Swapping side chains on a minibinder for a fungal Ca3427-like protein

The starting design was a 70-residue minibinder modelled against a Ca3427-like PBP 2 domain-containing protein from Agaricomycetes. Its first helix lay along an aromatic-rich surface, its second strand paired with a target strand, and a short second helix rested nearby. Every structure and binding verdict here was computed, not measured.

Target sequence: MPQRDSALTDPLISGIAKGSKAYKLVGSYVTTPLNWAVITGKSSPYNTISDLKGTTIGISRYGSGSQTMAYVMALQQGWPTSELKFQVNNDIRGLIDSVNDGSTSAFMWEWFTTKPFVDAGECRFIGSVPTPWPSWLIAAHPERAPAAELKPFLEALSGYVRVFDKPEKRAADDVAFIKDKFGYPEEDIKAWLKTVGYPQNCTEIPKQVILDTLSVLEKAGFIQRPSGGFDVGEFVNTDVVNLV

Starting binder: MSIEELKKPLSIEEKNNGFLVLLALENYDIESSSLDDFDSVDDLFESDDDDEVVHAIVNNDFVFKVSRKK

Folding the sequences together gives this model.
């Protein structure tokens, strides 16, 4: 079980920055942030993120995304992260129950996953915090996943993504497909589509994405900048990835 | 073809973006799971089988592990 200092904010980039040799980045997939809602009890006194200072935040478990994003929220607010207090509530039902019985002030979870509970009146949104990094990256074992095998996969993924990402597809066919296949309301699908973006080529990773992620991790105290700085090339498999 | 159901509800992003990945990986075995199921990110890339290709496609909380079909 990860410990309380488990703000592994982007687990892939963070792991390499801490010295992992188990994998390298081999591609990008979804380039836009993941939006995390800040959710409180239906009758709670909390109305804004700033109201949460010094309170106990619900998390699903130590090391979870719900804990990681609470650290990101605290950094945005200028709160000392050492002052954060957590209660483990296991799953989304436990998190909702805890904000409604007053044992926690709020919890964080992905916006569209929690919206049905908010629409049903079980809890309230009081804000959101986007991840300060892309929502999806691709990594692979440095030796068992050779470029000759990765490239066809990345080309295929890029091809499917380009079809999905055409403006005319996003405007109609994608909405109809997601509604028919997965059953979400059209309004939620359209709102989600406004927030999601894809690369032209999954083999391209902007070096600035890695640098910006490292900057947040360093500012948060989760990693230490090495003497001489970070070598972005060490984060990727250069036989596969074009750093752009 | 289906995304493995997890102990928590999946978002639109996880379902749709996972589906696009599954289309691109038709010739591979794919396991989906929560990143919470691992003690460390490094564990995603461990294998006892030298012939296994180990890829991971990672969202904050969601991962696809990819291996060659046997």
């Amino acid at each position: 079980m990860p410990q309380r200092d488990s703000a592994l904010t982007d687990p892939l980039i963070s792991g390499i920055a801490k010295g992992s040799k188990a994998y390298k980045l081999v591609g990008s997939y979804v380039t836009t942030p993941l939006n995390w809602a800040v959710i409180t009890g239906k009758s709670s006194p909390y109305n804004t993120i700033s109201d949460l200072k010094g309170t106990t935040i619900g998390i699903s478990r130590y090391g979870s995304g719900s804990q990681t994003m609470a650290y990101v929220m605290a950094l945005q607010q200028g709160w000392p992260t050492s002052e954060l207090k957590f209660q483990v509530n296991n799953d989304i039902r436990g998190l909702i129950d805890s904000v409604n019985d007053g044992s926690t002030s709020a919890f964080m979870w992905e916006w569209f996953t929690t919206k049905p509970f908010v629409d049903a009146g079980e809890c309230r949104f009081i804000g959101s915090v986007p991840t300060p990094w892309p929502s999806w990256l691709i990594a692979a074992h440095p030796e068992r996943a050779p470029a000759a095998e990765l490239k066809p996969f990345l080309e295929a993924l890029s091809g499917y993504v380009r079809v999905f990402d055409k403006p005319e597809k996003r405007a109609a066919d994608d909405v109809a497909f997601i509604k028919d296949k997965f059953g979400y309301p059209e309004e939620d699908i359209k709102a989600w589509l406004k927030t999601v973006g894809y690369p032209q080529n999954c083999t391209e990773i902007p070096k600035q994405v890695i640098l910006d992620t490292l900057s947040v991790l360093e500012k948060a105290g989760f990693i230490q900048r090495p003497s001489g700085g970070f070598d972005v090339g060490e984060f990727v498999n250069t036989d596969v990835v074009n750093l752009v | 073809m289906s995304i493995e159901e997890l102990k928590k509800p999946l978002s639109i992003e996880e379902k749709n973006n996972g589906f696009l990945v599954l289309l691109a990986l038709e010739n591979y075995d794919i396991e989906s799971s929560s990143l919470d199921d691992f003690d460390s990110v490094d564990d995603l890339f461990e294998s006892d089988d030298d012939d296994e290709v180990v890829h991971a496609i990672v969202n904050n909380d969601f991962v696809f592990k990819v291996s060659r079909k046997k």

Each design was made from, and compared with, the reference, meaning the best design up to that point. Swaps always refer to the binder.

With V21Y and L23Q, both in the first helix, predicted binding was weaker. Binder Val21 had packed on target Tyr29, whereas tyrosine hydrogen-bonded to it through the backbone and packed on target Phe153. Gln23 still met target Tyr160, but a polar amide may cover that ring less well than leucine.

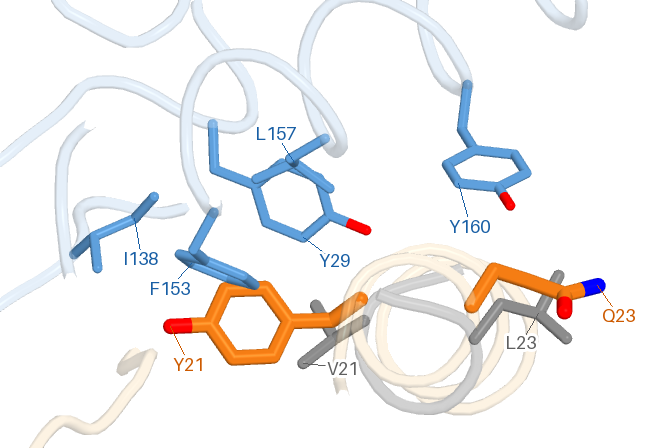
V21Y and L23Q near target Tyr29, Phe153 and Tyr160, with old side chains gray, new ones orange and target residues blue. The close-ups each come from a single predicted structure, whose polar contacts are dashed; some don't hold up in repeat predictions, and the text doesn't count them.

The design combining N17I, D42L and R68Y was computed to be highly unfavorable, and it found no reliable placement on the target. In the reference, the binder's helical Asn17 and Asp42 hydrogen-bonded to target Tyr198 and Ser20 respectively, and its loop residue Arg68 formed a salt bridge with target Glu149. Giving up all this polar pairing at once probably hurt.

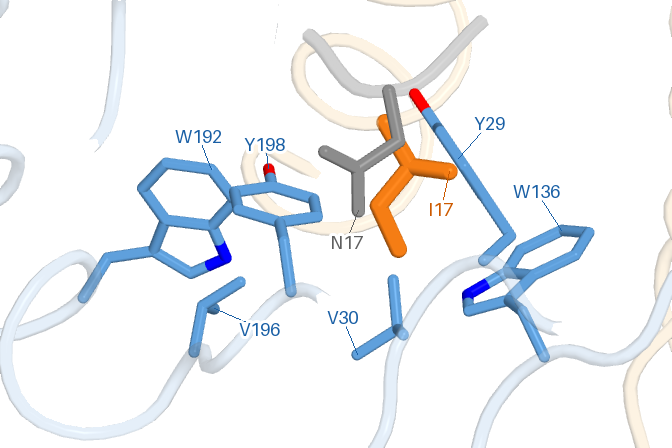
N17I with target Tyr29, Trp136 and Tyr198.

For N16H, V53T and N59Y, the modelled interface deteriorated sharply. Binder His16 kept asparagine's packing on target Phe164, Ile178 and Trp192 and added a hydrogen bond to Tyr198. In the binder's loops, Thr53 settled against target Arg144 and Ala145, while Tyr59 lost the bond to target Ser135's backbone. Larger rings may have crowded these sites, though the contacts hardly explain so large a drop.

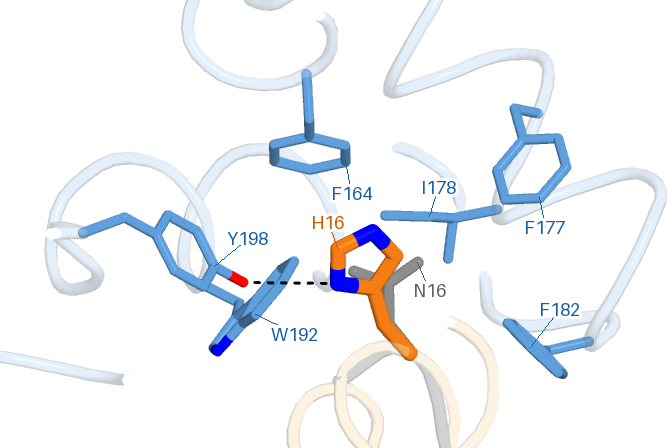
N16H among target Phe164, Ile178, Trp192 and Tyr198.

E14Q and E26K gave stronger predicted binding and became the reference. Binder position 14, in the first helix, only grazed target Trp136 before and after, and Lys26 in the following loop just brushed target Tyr160. Elsewhere, binder Tyr28 gained packing on target Phe153, and binder Asp61 a salt bridge with target Arg61. Making this acidic binder less negative may have helped indirectly.

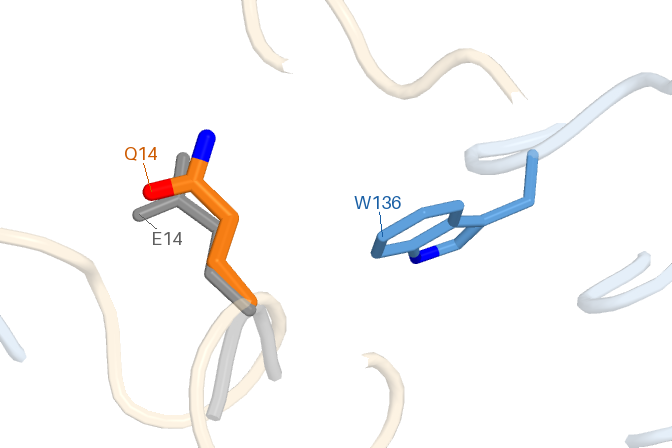
E14Q beside target Trp136.

F19Y, V54I and N59S improved the modelled interface and were carried forward. Binder Ile54, in the second strand, made a backbone hydrogen bond with target His141, which valine had only skimmed, and packed on target Arg144. The binder's helical Tyr19 kept target Phe177 but left Lys181 and Phe182, and its Ser59 stayed on target Trp136 without the Ser135 bond. Better strand pairing is a plausible cause, but no swap was tested alone.

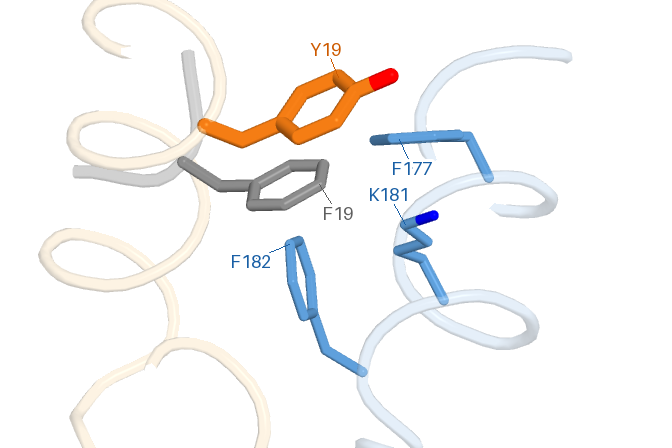
F19Y near target Phe177, Lys181 and Phe182.

Predicted binding weakened under S33V, N60P and D61S. Binder position 33, in the first strand, stayed clear of the target. In the turn after the second strand, Pro60 packed on target Leu34 and Ser135, where asparagine had sat loosely, and Ser61 lost aspartate's contact with target Trp36. Proline may have constrained the turn awkwardly.

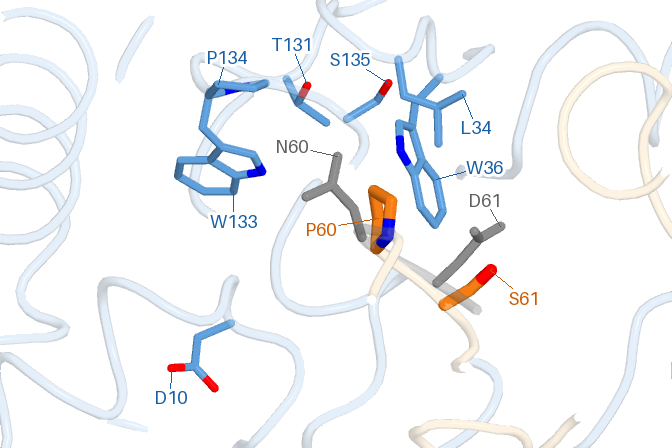
N60P and D61S near target Leu34, Trp36 and Ser135.

The design with K15A, D29E and H55A was computed to be favorable and took over as the reference. The binder's helical Ala15 still met target Phe182 and Tyr184, so lysine's length seemed unnecessary. Its Ala55, in the pairing strand, kept target Ala140 and Phe153 while giving up Leu150, and its Glu29 made no lasting contact. Small nonpolar side chains may simply have fitted these hydrophobic spots more comfortably.

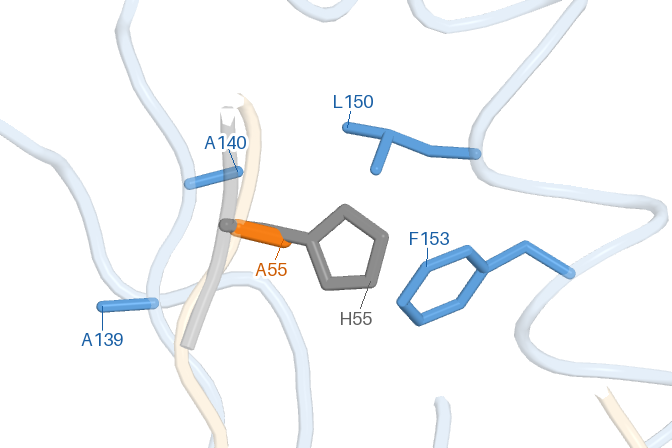
H55A beside target Ala140, Leu150 and Phe153.

E13S, D51Y and S59N left predicted binding about the same, so the reference stayed. In the first helix, binder Glu13 had hydrogen-bonded to target Ser135, Trp136 and Trp192, and serine kept only the bond to Trp136. Binder Asn59 regained the Ser135 backbone bond, perhaps compensating, while loop position 51 remained out of contact.

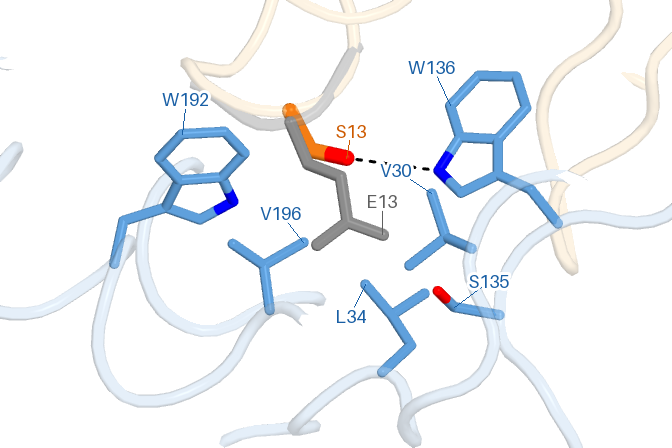
E13S with target Ser135, Trp136 and Trp192.

With L6R, K7R and F62I, the modelled interface deteriorated. In the binder's opening loop, Leu6 had packed on target Phe182, whereas Arg6 found no stable partner and Arg7 hovered near target Ser60 and Asp91. Binder Ile62, in the third strand, still touched target Trp136. Losing a hydrophobic contact and an aromatic ring could account for the decline.

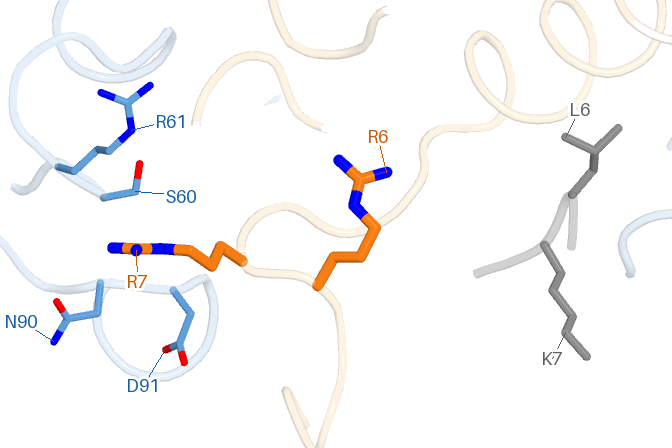
K7R and L6R near target Ser60, Arg61 and Asp91, with the old binder overlaid on the new pose.

A24K, D42E and I57V made predicted binding much weaker. At the end of the first helix, binder Ala24 had nestled against target Ala156, Leu157 and Tyr160, but lysine reached only Tyr160, suggesting too little room. Binder Glu42 preserved the bond to target Ser20. In the pairing strand, Val57 still met target Tyr29, Trp136 and Ile138, though with less bulk to fill the space.

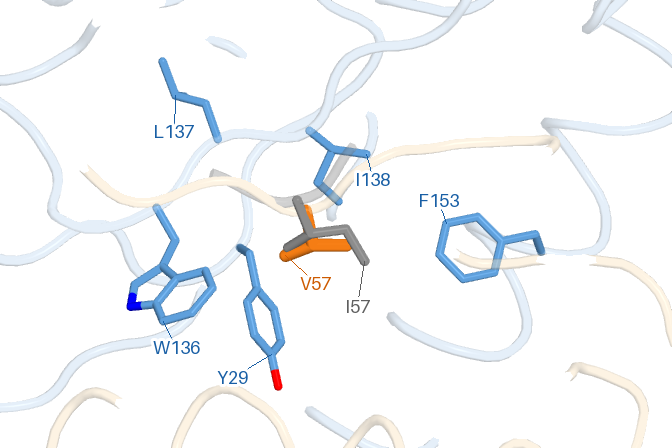
I57V among target Tyr29, Trp136 and Ile138.

Y19F together with D36L was computed to be unfavorable. Binder Phe19 kept target Phe177 but not Phe182. The binder's loop residue Asp36 had hydrogen-bonded to target Ser60, and leucine traded that for packing on target Gly63 and Ser64. This polar loop, which also carries target Arg61, probably suits a carboxylate better.

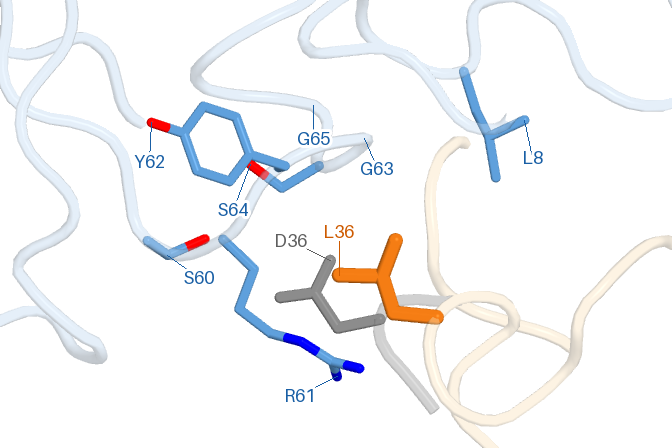
D36L beside target Ser60, Arg61, Gly63 and Ser64.

After A24L and A56Q, the modelled interface deteriorated badly, and the binder shifted position. Like lysine, binder Leu24 held only target Tyr160, losing Ala156 and Leu157. Binder Gln56 kept the strand's backbone bond to target Ala139. Since even a hydrophobic replacement lost the same contacts, size looks like the constraint at position 24, although Gln56 may have contributed.

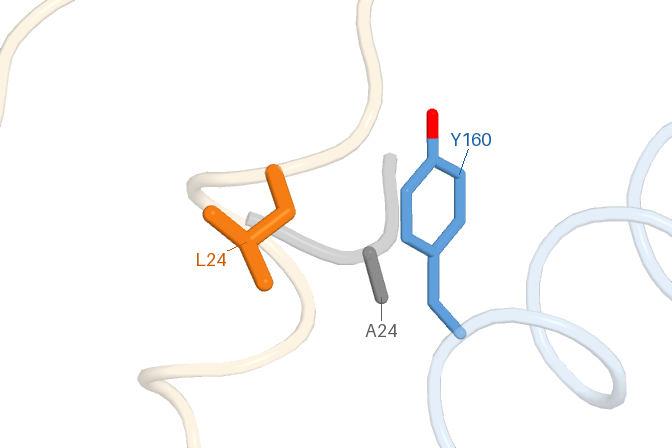
A24L against target Tyr160, with the old binder superimposed on the new pose.

Predicted binding fell steeply with S11V, N16K and I57L. Binder Val11, just before the first helix, kept its backbone bond to target Tyr184 and added packing on Thr113. Binder Lys16 and Leu57 kept their predecessors' partners, so the contacts say little about the cause. Possibly a larger residue at 16 fitted poorly among the target's rings, as histidine may have, or position 57 needed isoleucine's particular shape.

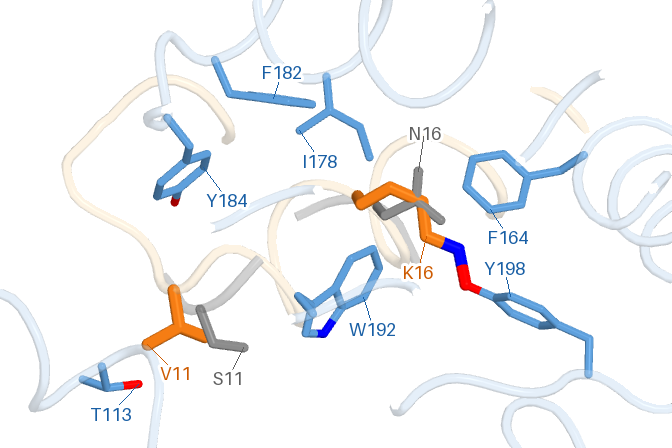
N16K and S11V near target Thr113, Phe164, Tyr184 and Trp192.

The combination of A15R, N17D and I54F was computed to be unfavorable. Binder Arg15 met the same rings as alanine. Binder Asp17 retained its bonds to target Tyr29 and Tyr198 but moved from Trp136 toward Val30 and Trp192, bringing charge into hydrophobic surroundings. Binder Phe54 packed on target Leu150 and Phe153, among others, but lost the backbone bond to His141, which may have loosened the strand pairing.

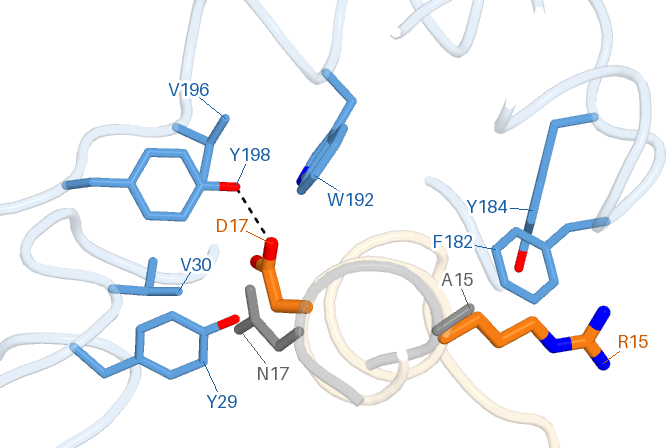
N17D and A15R with target Tyr29, Phe182, Tyr184 and Tyr198.

E13D, S59N and D61S left the modelled interface essentially unchanged and were not kept. The shorter binder Asp13 still bonded to target Trp136 and Trp192, though not Ser135. Binder Asn59 added packing on target Leu34, and binder Ser61 stayed on target Trp36. That tolerance of D61S suggests it was not the main problem when it accompanied N60P.

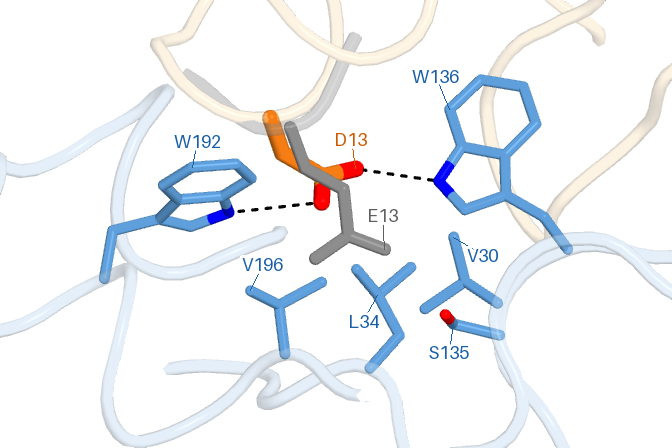
E13D near target Ser135, Trp136 and Trp192.

With F45M, D51E and A56P, predicted binding was far weaker. In the second helix, binder Met45 kept most of phenylalanine's partners but lost target Ala139, while binder Glu51 touched nothing consistently. Binder Pro56 still showed a backbone bond to target Ala139, yet proline has no amide hydrogen to donate and may have distorted the strand. Binder Ile12 also lost its distant contact with target Phe112.

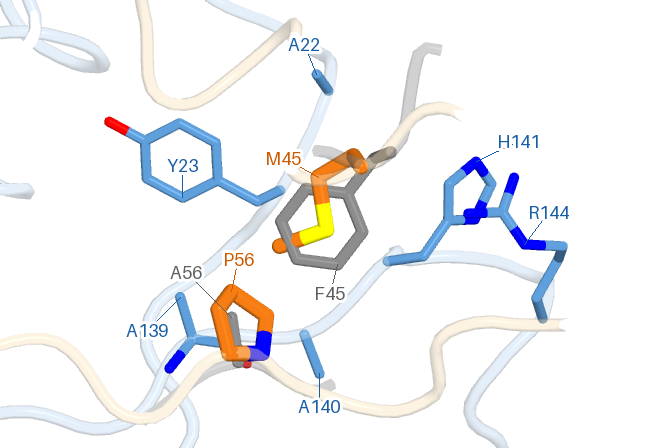
F45M and A56P beside target Tyr23, Ala139 and His141.

K8M and E46W, both in loops, made no real difference to predicted binding and were dropped. Binder Met8 added packing on target Pro116 and a backbone bond to Tyr184. Binder Trp46 reached target Ala22, His141 and Pro142, where glutamate had no regular partner. Losses elsewhere, including binder Val41 on target Leu12, may have offset these gains at the rim.

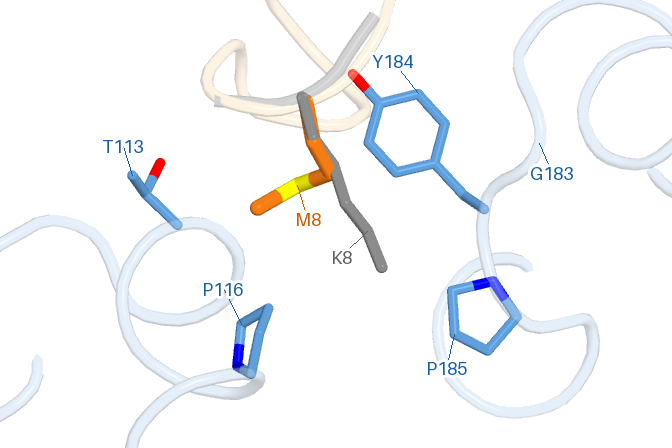
K8M near target Pro116 and Tyr184.

The best design overall carried E14Q, K15A, F19Y, E26K, D29E, V54I, H55A and N59S. Its interface was confidently modelled, and its predicted binding was much stronger than the start's.

Final binder: MSIEELKKPLSIEQANNGYLVLLALKNYEIESSSLDDFDSVDDLFESDDDDEVIAAIVSNDFVFKVSRKK

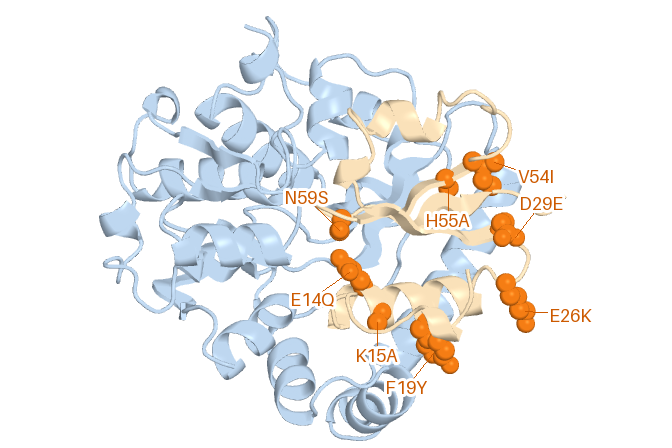
The final complex, with the target pale blue, the binder pale orange and side chains changed from the start as orange spheres.

The predictions favor a helix fitted closely to this target's aromatic surface. On the binder, that means hydrophobic Ile12 against target Phe112 and Trp192, compact neutral Asn16 and Asn17 near target Tyr198, and small Ala24 against target Ala156, Leu157 and Tyr160. They also favor a regular binder strand pairing with target Leu137, Ala139 and His141, with isoleucine at 54 and 57 and alanine at 55 and 56. Around these, the favored binder kept Phe45 on target Tyr23, Asp36 by target Ser60 and Arg61, Asp42 by target Ser20, and Arg68 by target Glu149.

Binder positions 13 and 59 accepted several small or acidic polar residues between them, and extra rim contacts brought no predicted gain. The changes to avoid appear to be bulk at 16 or 24, proline in the pairing strand or its turn, and hydrophobic replacements for the polar anchors. Because swaps always came in groups, each of these preferences remains an inference.